An exposed stretch of β-strand poses a double chemical problem: its backbone needs hydrogen-bond partners, while the nonpolar side chains around it need cover from water. The site studied here, on an isoaspartyl peptidase/L-asparaginase from Bilateria, offered such a strand, with a helix on one side and charged residues around the rim. No binding was measured; the structures and outcomes alike came from computational prediction.

Target sequence: MGEVKPTILIHGGAWAIPDHLVKDSVGGVKTAAKVGYNVLNKENGTALDAVEAAICSLEDNPAFDAGTGAVLNAAGDVELDAIIMEGKELRAGSIACVQNIKNPVKLARLVMEKTDHVMLVGQGANIFAEEMGVPEVPKTDLVTPEAVKYWEEYSKYKEAVHDLFNNKIKGAQGHDTVGAVAIDRQGNVACATSTGGITGKRVAELGTVLLGRSVRNFDSTDF

Starting binder, a 64-residue minibinder: MVTVEEESDDGKLIVEIVITDHGYFVLVRDKDDEPPLEIADDDDEDAFDVLLDRFLRLARPRRN

Computed backbone of the complex, before any changes:
Amino acid sequence: MGEVKPTILIHGGAWAIPDHLVKDSVGGVKTAAKVGYNVLNKENGTALDAVEAAICSLEDNPAFDAGTGAVLNAAGDVELDAIIMEGKELRAGSIACVQNIKNPVKLARLVMEKTDHVMLVGQGANIFAEEMGVPEVPKTDLVTPEAVKYWEEYSKYKEAVHDLFNNKIKGAQGHDTVGAVAIDRQGNVACATSTGGITGKRVAELGTVLLGRSVRNFDSTDF
Amino acid sequence: MVTVEEESDDGKLIVEIVITDHGYFVLVRDKDDEPPLEIADDDDEDAFDVLLDRFLRLARPRRN
């Protein structure tokens, strides 16, 4: 193999963010990049461990719609989606609509590593988390005042004006996924994404996960 | 769109930060791997594709 220098690319979803929150979002993606790269910089650091660590950093950051700080569904609950993939053996794991889990990307990795399934959803994902010893957290640990404000605004518009013609609300929530791709010193590539979806989504609606874009650019079929 | 480059504390890495209406992006690379980032101001939607193309060039040296 030729020499490979580690690299990581982080993206944080963006939509019409108020100016006072832009600094927190920029700080958050910089921190995630540092966390992920520190993993890659270890002698045996892997791309898979790096993207997991970077996405966990974003999930723990209330400024992003993933994990803590995720938006609320129509019922006022947090439902979380995550995907993780690696190119060495072309493995993937994912979860959708899981509740009360601090770091959905870690659970997605357990699906990849511990099951023959590609995706577990809803209550099944929560049962799997218990089986794997992944603790649940109260909903209140994941809910932020900002997420509640957006949810309350959505509910007001839904009651007063049917949102059939309100493209601003839809457009503002279309860019809500966080993601990471990394290459390690062994030349192996991995990627991960995480999201809470859009404000007011139907209960059990699968959030927007950028799997296809990450997989397309992963180019893992060129062994 | 705002593009910022920073060096790591040890001076070995470049942190490329791109802020757009469509997202916030950070690429961390070895200082000597690529020339400075250039993205045209006329299409913010290209920023992610440009950064991903940089990443993919680093991911391909073993095949092409």

The binder's third strand paired with the target, its Y24, V26 and V28 making backbone hydrogen bonds to target G12, I10 and I8. The binder's helix laid F55 against target T7, L9 and V181 to I183. Each mutant was compared with the parent sequence, the best design up to that point, which changed only when a mutant beat it. Below, target residues are marked as such, and all others belong to the binder.

The predicted effect of F48R was that binding got neither stronger nor weaker. The helix residue F48 had rested against target H11 and R213, whereas arginine brought a positive charge near target R213. Losing the ring and risking repulsion apparently cost little, suggesting a tolerant position.

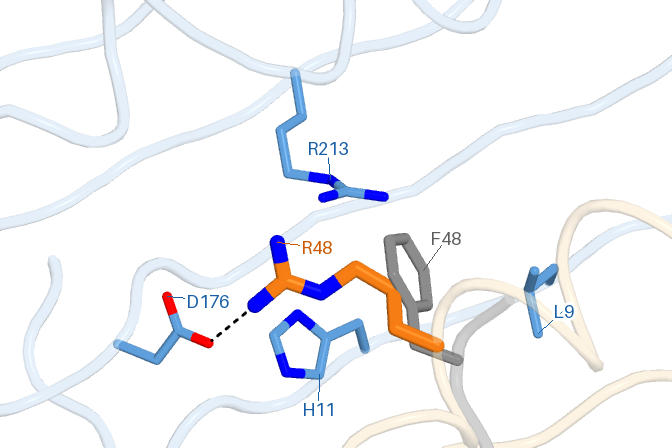
F48R near target L9, H11, D176 and R213, with the old side chain gray, the new one orange and target residues blue. In every panel, a dashed line is a polar contact in that particular model; the text goes by what most predictions agree on, which may be fewer bonds.

There was reason to expect that L56Y left binding about the same. Leucine at this helix position had no consistent target contact, and tyrosine only grazed target V189, S214 and F218. The ring probably buried too little surface to matter.

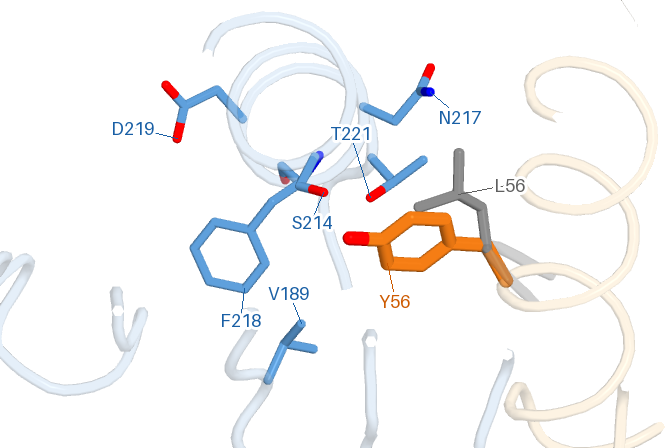
L56Y near target V189, S214, N217 and F218.

The R29Y mutant was predicted to outperform the parent sequence. On the pairing strand, R29 had found no lasting partner, while tyrosine lightly touched target P6 and T7. An aromatic ring may cover this small patch better than a flexible, charged chain, although the contact was slim. R29Y was carried forward.

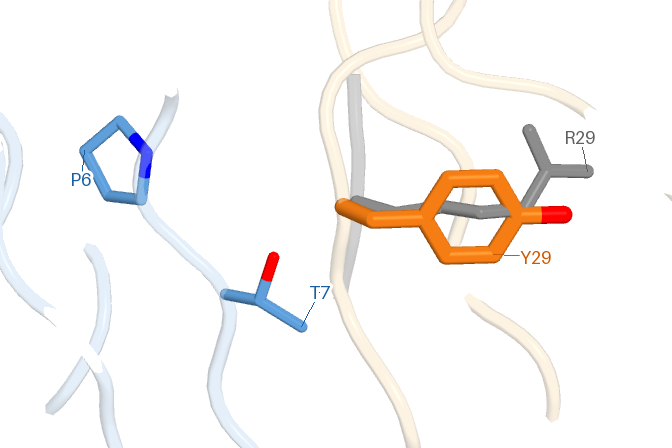
R29Y beside target P6 and T7.

For L13Y, V28E, F55A and A59I together, the prediction was a large setback. No reliable bound structure emerged. In the parent, L13 and V28 had lain against target Y37, F55 had covered the target's strands, and A59 had met target I183. Putting a charge at 28 and removing the ring at 55 were both plausible causes, but they could not be separated from the other mutations.

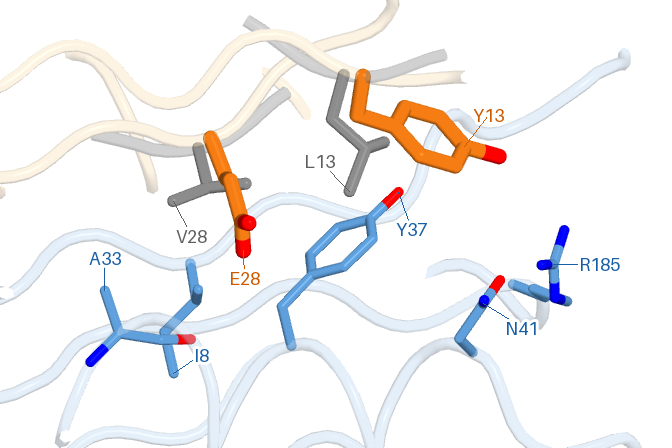
V28E and L13Y near target I8, A33 and Y37.

With E6Y, L13W, L27S and L52P, the modelled complex seemed far more loosely bound. Its placement was too uncertain to read. E6 had formed a salt bridge with target K30, while L13, L27 and L52 had contacted target Y37, L9 and S214, respectively. Serine offers little nonpolar surface and proline tends to break helices, so both packing and fold may have suffered.

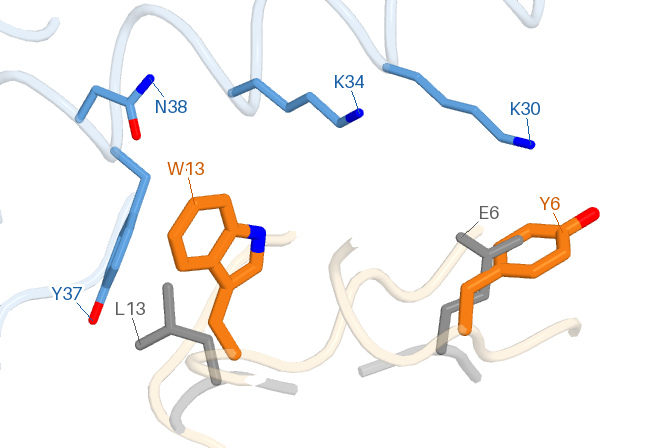
L13W and E6Y near target K30, K34 and Y37.

The predicted effect of E6T with L58V was stronger binding. Threonine on the first strand gave up the salt bridge to target K30, but neighbouring E7 took it over. In the helix, L58 had packed against target T7, and the shorter valine only brushed target K5 and T7. Y29 settled onto target T7, and D30 exchanged its salt bridge with target K5 for a backbone hydrogen bond. The smaller side chain may have let this end seat better, though neither mutation was tested alone. Both entered the parent sequence.

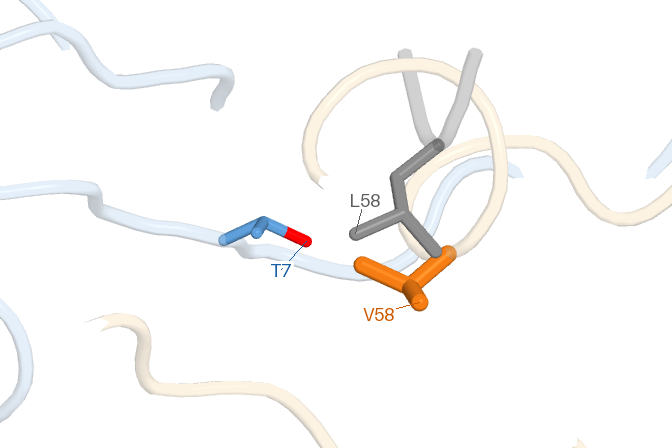
L58V beside target T7.

There was reason to expect that L27F with V58A made binding much weaker. The model could not place this mutant with confidence. L27 had packed against target L9, where a rigid ring might crowd the paired strands, and alanine would shrink the already light contact of V58 with target K5 and T7.

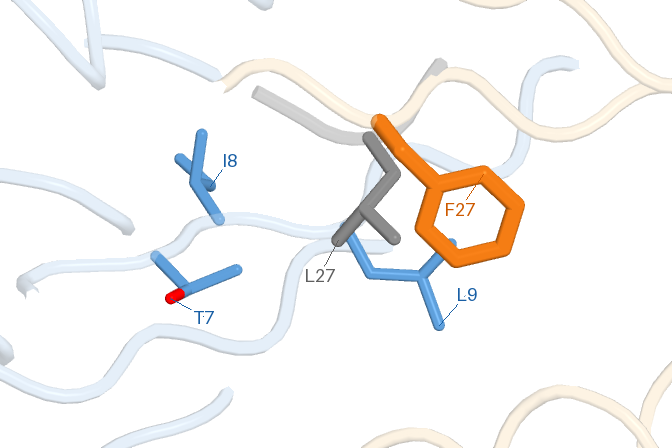
L27F beside target T7, I8 and L9.

The mutant carrying E7Y, H22S, F25L and E45Y was predicted to fall far short of the parent sequence. It had no dependable bound arrangement. E7Y removed the charge paired with target K30, while H22S and F25L removed rings that had lain against target H175 and H11. E45 had made no regular contact. Several losses may have added up.

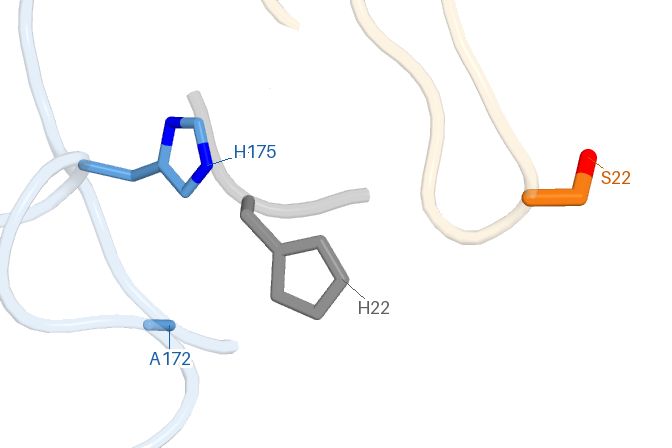
H22S near target A172 and H175, with the mutant laid onto the earlier design's pose.

For D49S with F55I, the computed verdict was a setback. Serine lost the salt bridge from the helix to target R216. Isoleucine kept most of the contacts of F55 but no longer reached target A182, and V28 lost its packing against target I8. Either the missing charge or the shorter, branched side chain could have been responsible.

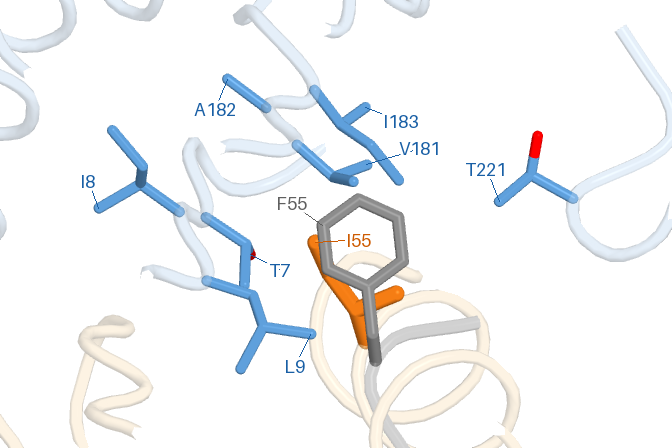
F55I against target T7, I8, V181, A182 and I183.

With I17Q, Y24F, L51W and A59F, the predicted complex seemed much more loosely bound. The binder shifted on the target. F24 kept the backbone bond to target G12 but, unlike tyrosine, missed target A14, I17 and S25. Q17 and W51 still met target K30 and L9, and F59 packed against target T7 and I183 in place of alanine's backbone bond to target K5. The added bulk may have displaced the helix, and the salt bridge from E7 to target K30 also disappeared.

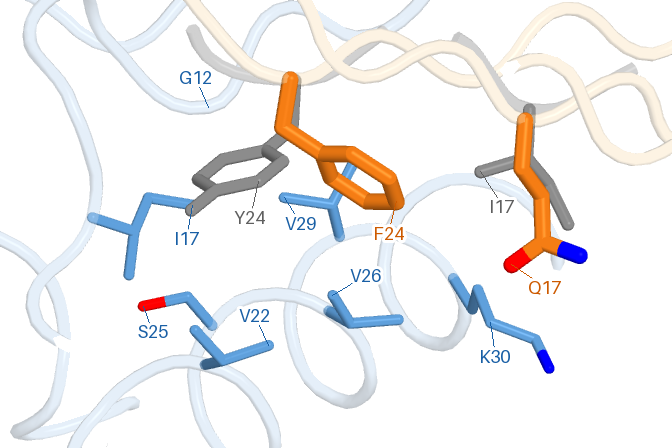
Y24F and I17Q near target G12, I17, S25, V26, V29 and K30.

The computed effect of V28I, D32E, F48E and R60E was much weaker binding. No trustworthy complex was obtained. The original residues had contacted target I8 and Y37 (V28), K5 (D32), L9 and R213 (F48), and M1 (R60). The mutations enlarged a central strand residue and made an acidic binder more acidic, but the contacts did not identify a cause.

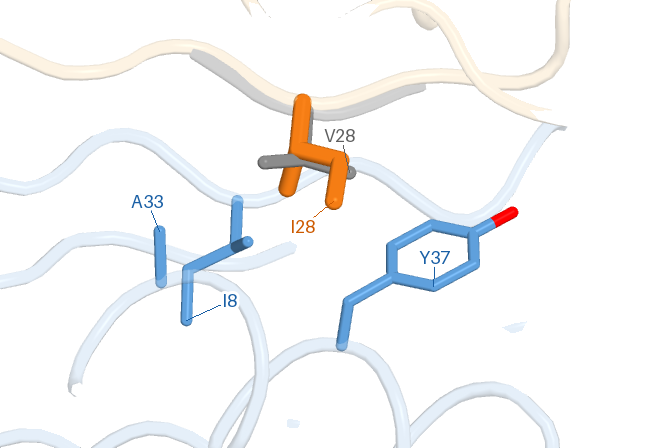
V28I near target I8, A33 and Y37.

There was reason to expect that I19S, V28R, Y29N and F48E made binding far weaker. S19 lost isoleucine's contact with target V26. R28 lost both the backbone bond to target I8 and the packing on target I8 and Y37, while N29 met target Y37 instead of T7. E48 did form a salt bridge with target R213, but one ion pair apparently could not offset a disrupted strand pairing.

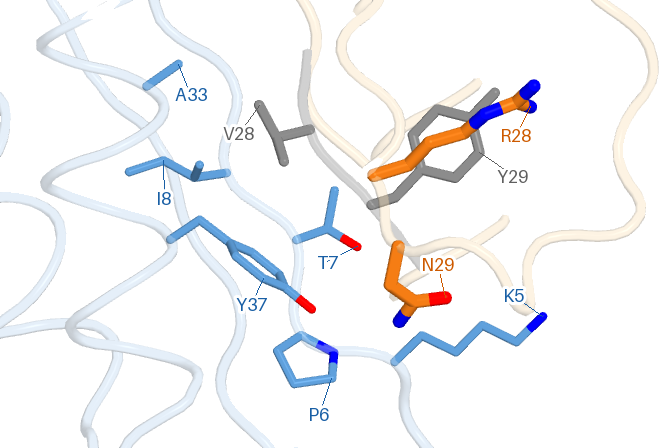
V28R and Y29N near target T7, I8, A33 and Y37.

The mutant with V26L, D30L, D44F and L52I was predicted to bind far less well than the parent sequence. Its position on the target was unresolved. V26 had sat against target V29, K30 and A33, where a longer leucine might not fit. D30L removed a side chain able to hydrogen-bond near target K5 and Y37, whereas D44 and L52 had made little or no contact.

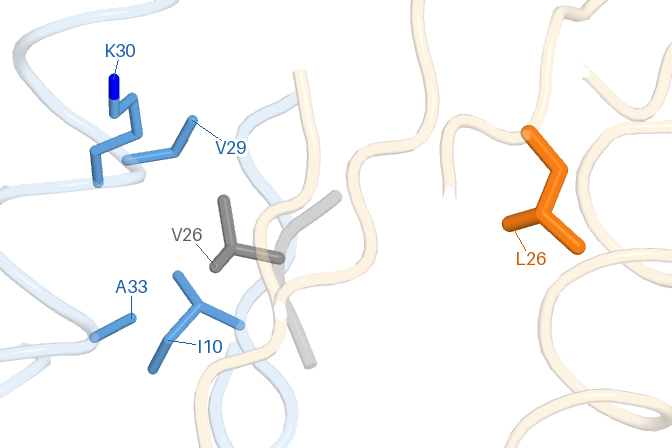
V26L near target I10, V29, K30 and A33, with the mutant laid onto the earlier design's pose.

For F48L with F55M, the prediction was a neutral change. L48 kept contact with target R213 but lost target L9. M55 retained all the partners of phenylalanine and also reached target L9 and F218, although V28 and D30 lost some contacts. A long, flexible nonpolar chain could apparently stand in for the ring. The parent was retained.

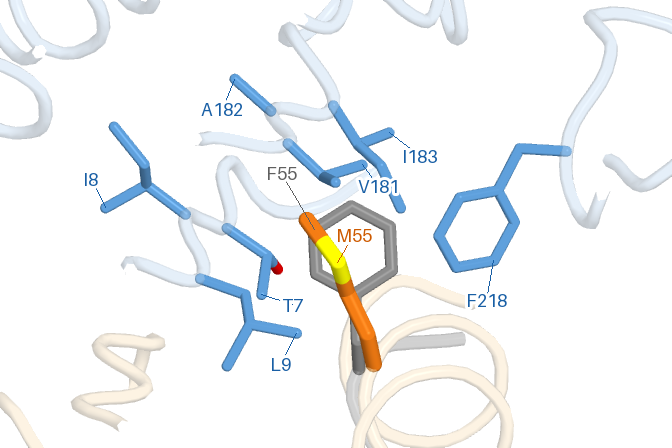
F55M against target T7, L9, V181, I183 and F218.

With Y24V, V28I, D30P and A59V, the modelled complex seemed far more loosely bound. The backbone bonds at 24 and 28 survived, but V24 no longer reached target A14 and I17. I28 added contacts with target A33 and K34, P30 traded hydrogen bonds for packing on target K5 and P6, and V59 met target T7 and I183 instead of bonding to target K5. The salt bridge from E7 to target K30 was lost. Intact strand pairing was evidently not enough.

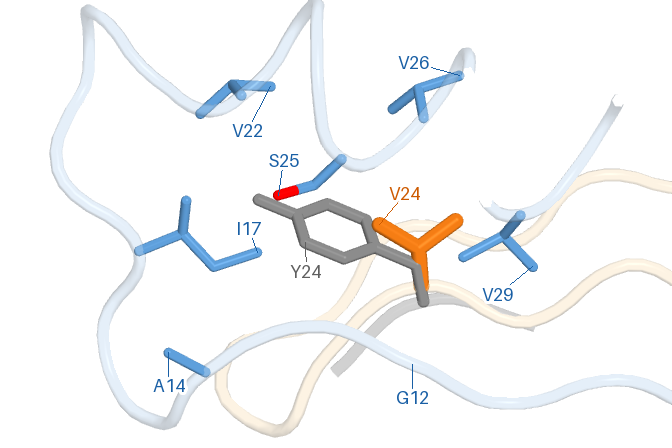
Y24V near target G12, A14, I17, S25, V26 and V29.

The predicted effect of V28H with D49E was weaker binding. H28 kept valine's contacts and added target A33, while E49 moved the salt bridge from target R216 to R213. D30 lost its backbone bond to target K5. A polar ring may suit the largely nonpolar patch at 28 poorly, but the contacts offered no clear explanation.

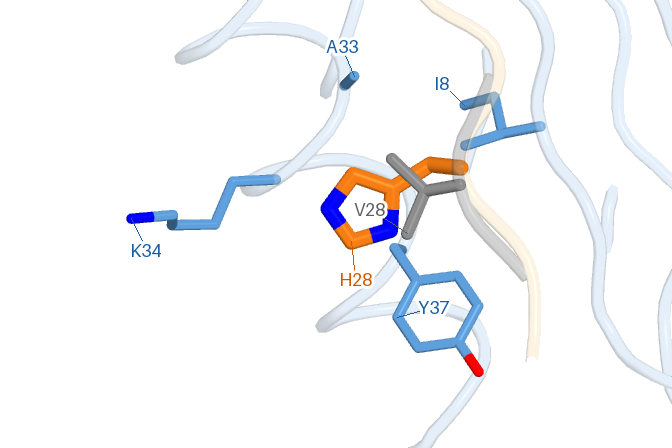
V28H near target I8, A33, K34 and Y37.

There was reason to expect that D21K, D30P, F48R and R62S made binding stronger. At the end of the pairing strand, P30 packed against target K5 and P6, replacing aspartate's hydrogen bonds to target K5 and Y37. K21 and S62, at loop positions previously without steady contact, skimmed target A14 and K5. R48 gave up packing on target L9 and R213 for a light touch on target H11, and P61 gained target E3. Proline may have stiffened the strand's exit, but it had also appeared in a losing mutant, and no single mutation could be credited. All four were carried forward.

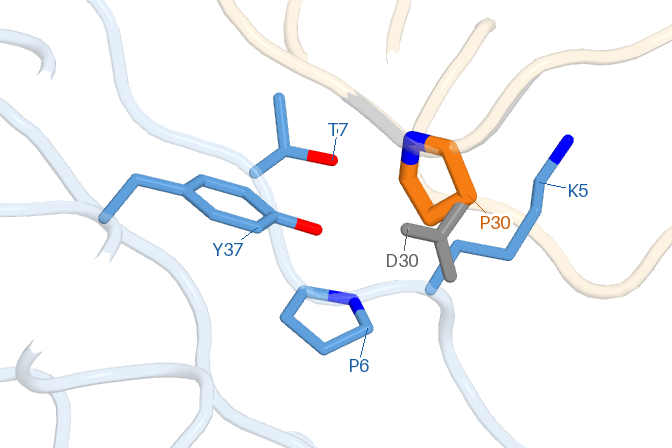
D30P near target K5, P6, T7 and Y37.

The mutant with P30A and R48V was predicted to underperform this new parent sequence. A30 made a backbone bond to target K5 but lost proline's packing on target K5 and P6. V48 grazed target R213 instead of H11, and Y24 lost target A14. Because position 48 had tolerated other side chains, the loss of proline was the likelier cause, though it was not isolated.

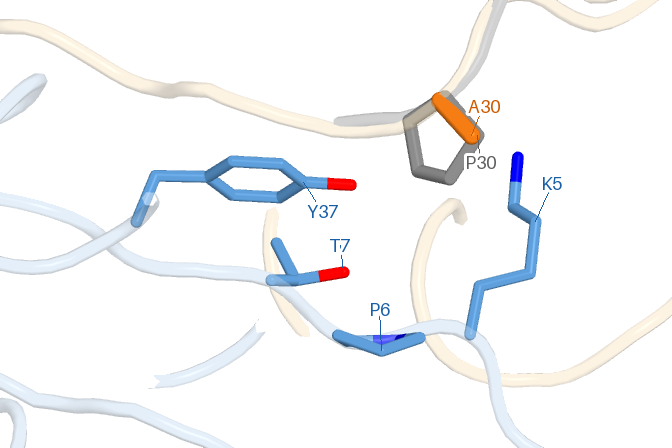
P30A near target K5, P6, T7 and Y37.

The best design overall therefore carried E6T, D21K, R29Y, D30P, F48R, L58V and R62S. It was predicted to bind far better than the starting design, with a confidently modelled interface.

Final sequence: MVTVETESDDGKLIVEIVITKHGYFVLVYPKDDEPPLEIADDDDEDARDVLLDRFLRVARPSRN

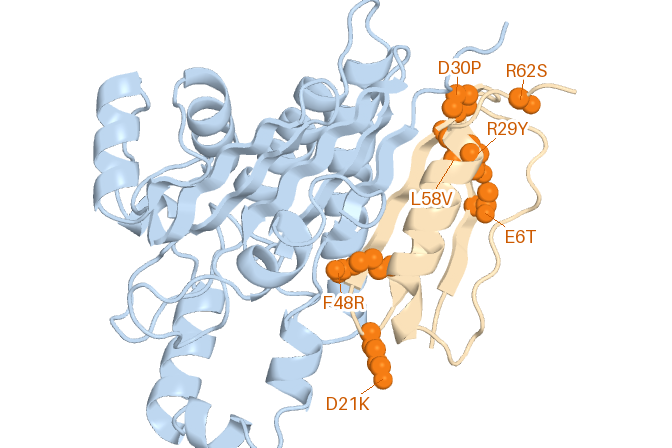
The whole final complex, with the target pale blue, the binder pale orange and side chains that differ from the start as orange spheres.

For this target, the predictions favored a strand paired with target I8, I10 and G12. Its supporting side chains were tyrosine at 24, compact valines at 26 and 28 against the target helix, and phenylalanine at 25 and leucine at 27 over target H11 and L9. Position 55 suited a large nonpolar residue, phenylalanine or methionine, across target T7, L9 and V181 to I183. At the rim, the predictions favored tyrosine at 29, proline at 30 in the final combination, and acidic partners for target K30 and K5, while position 48 was permissive. They argued against extra bulk at 26 and 28, charge at 28, replacing Y24, shortening the side chain at 55 and enlarging A59. Those warnings came from combined mutations, so each remained an inference about its position.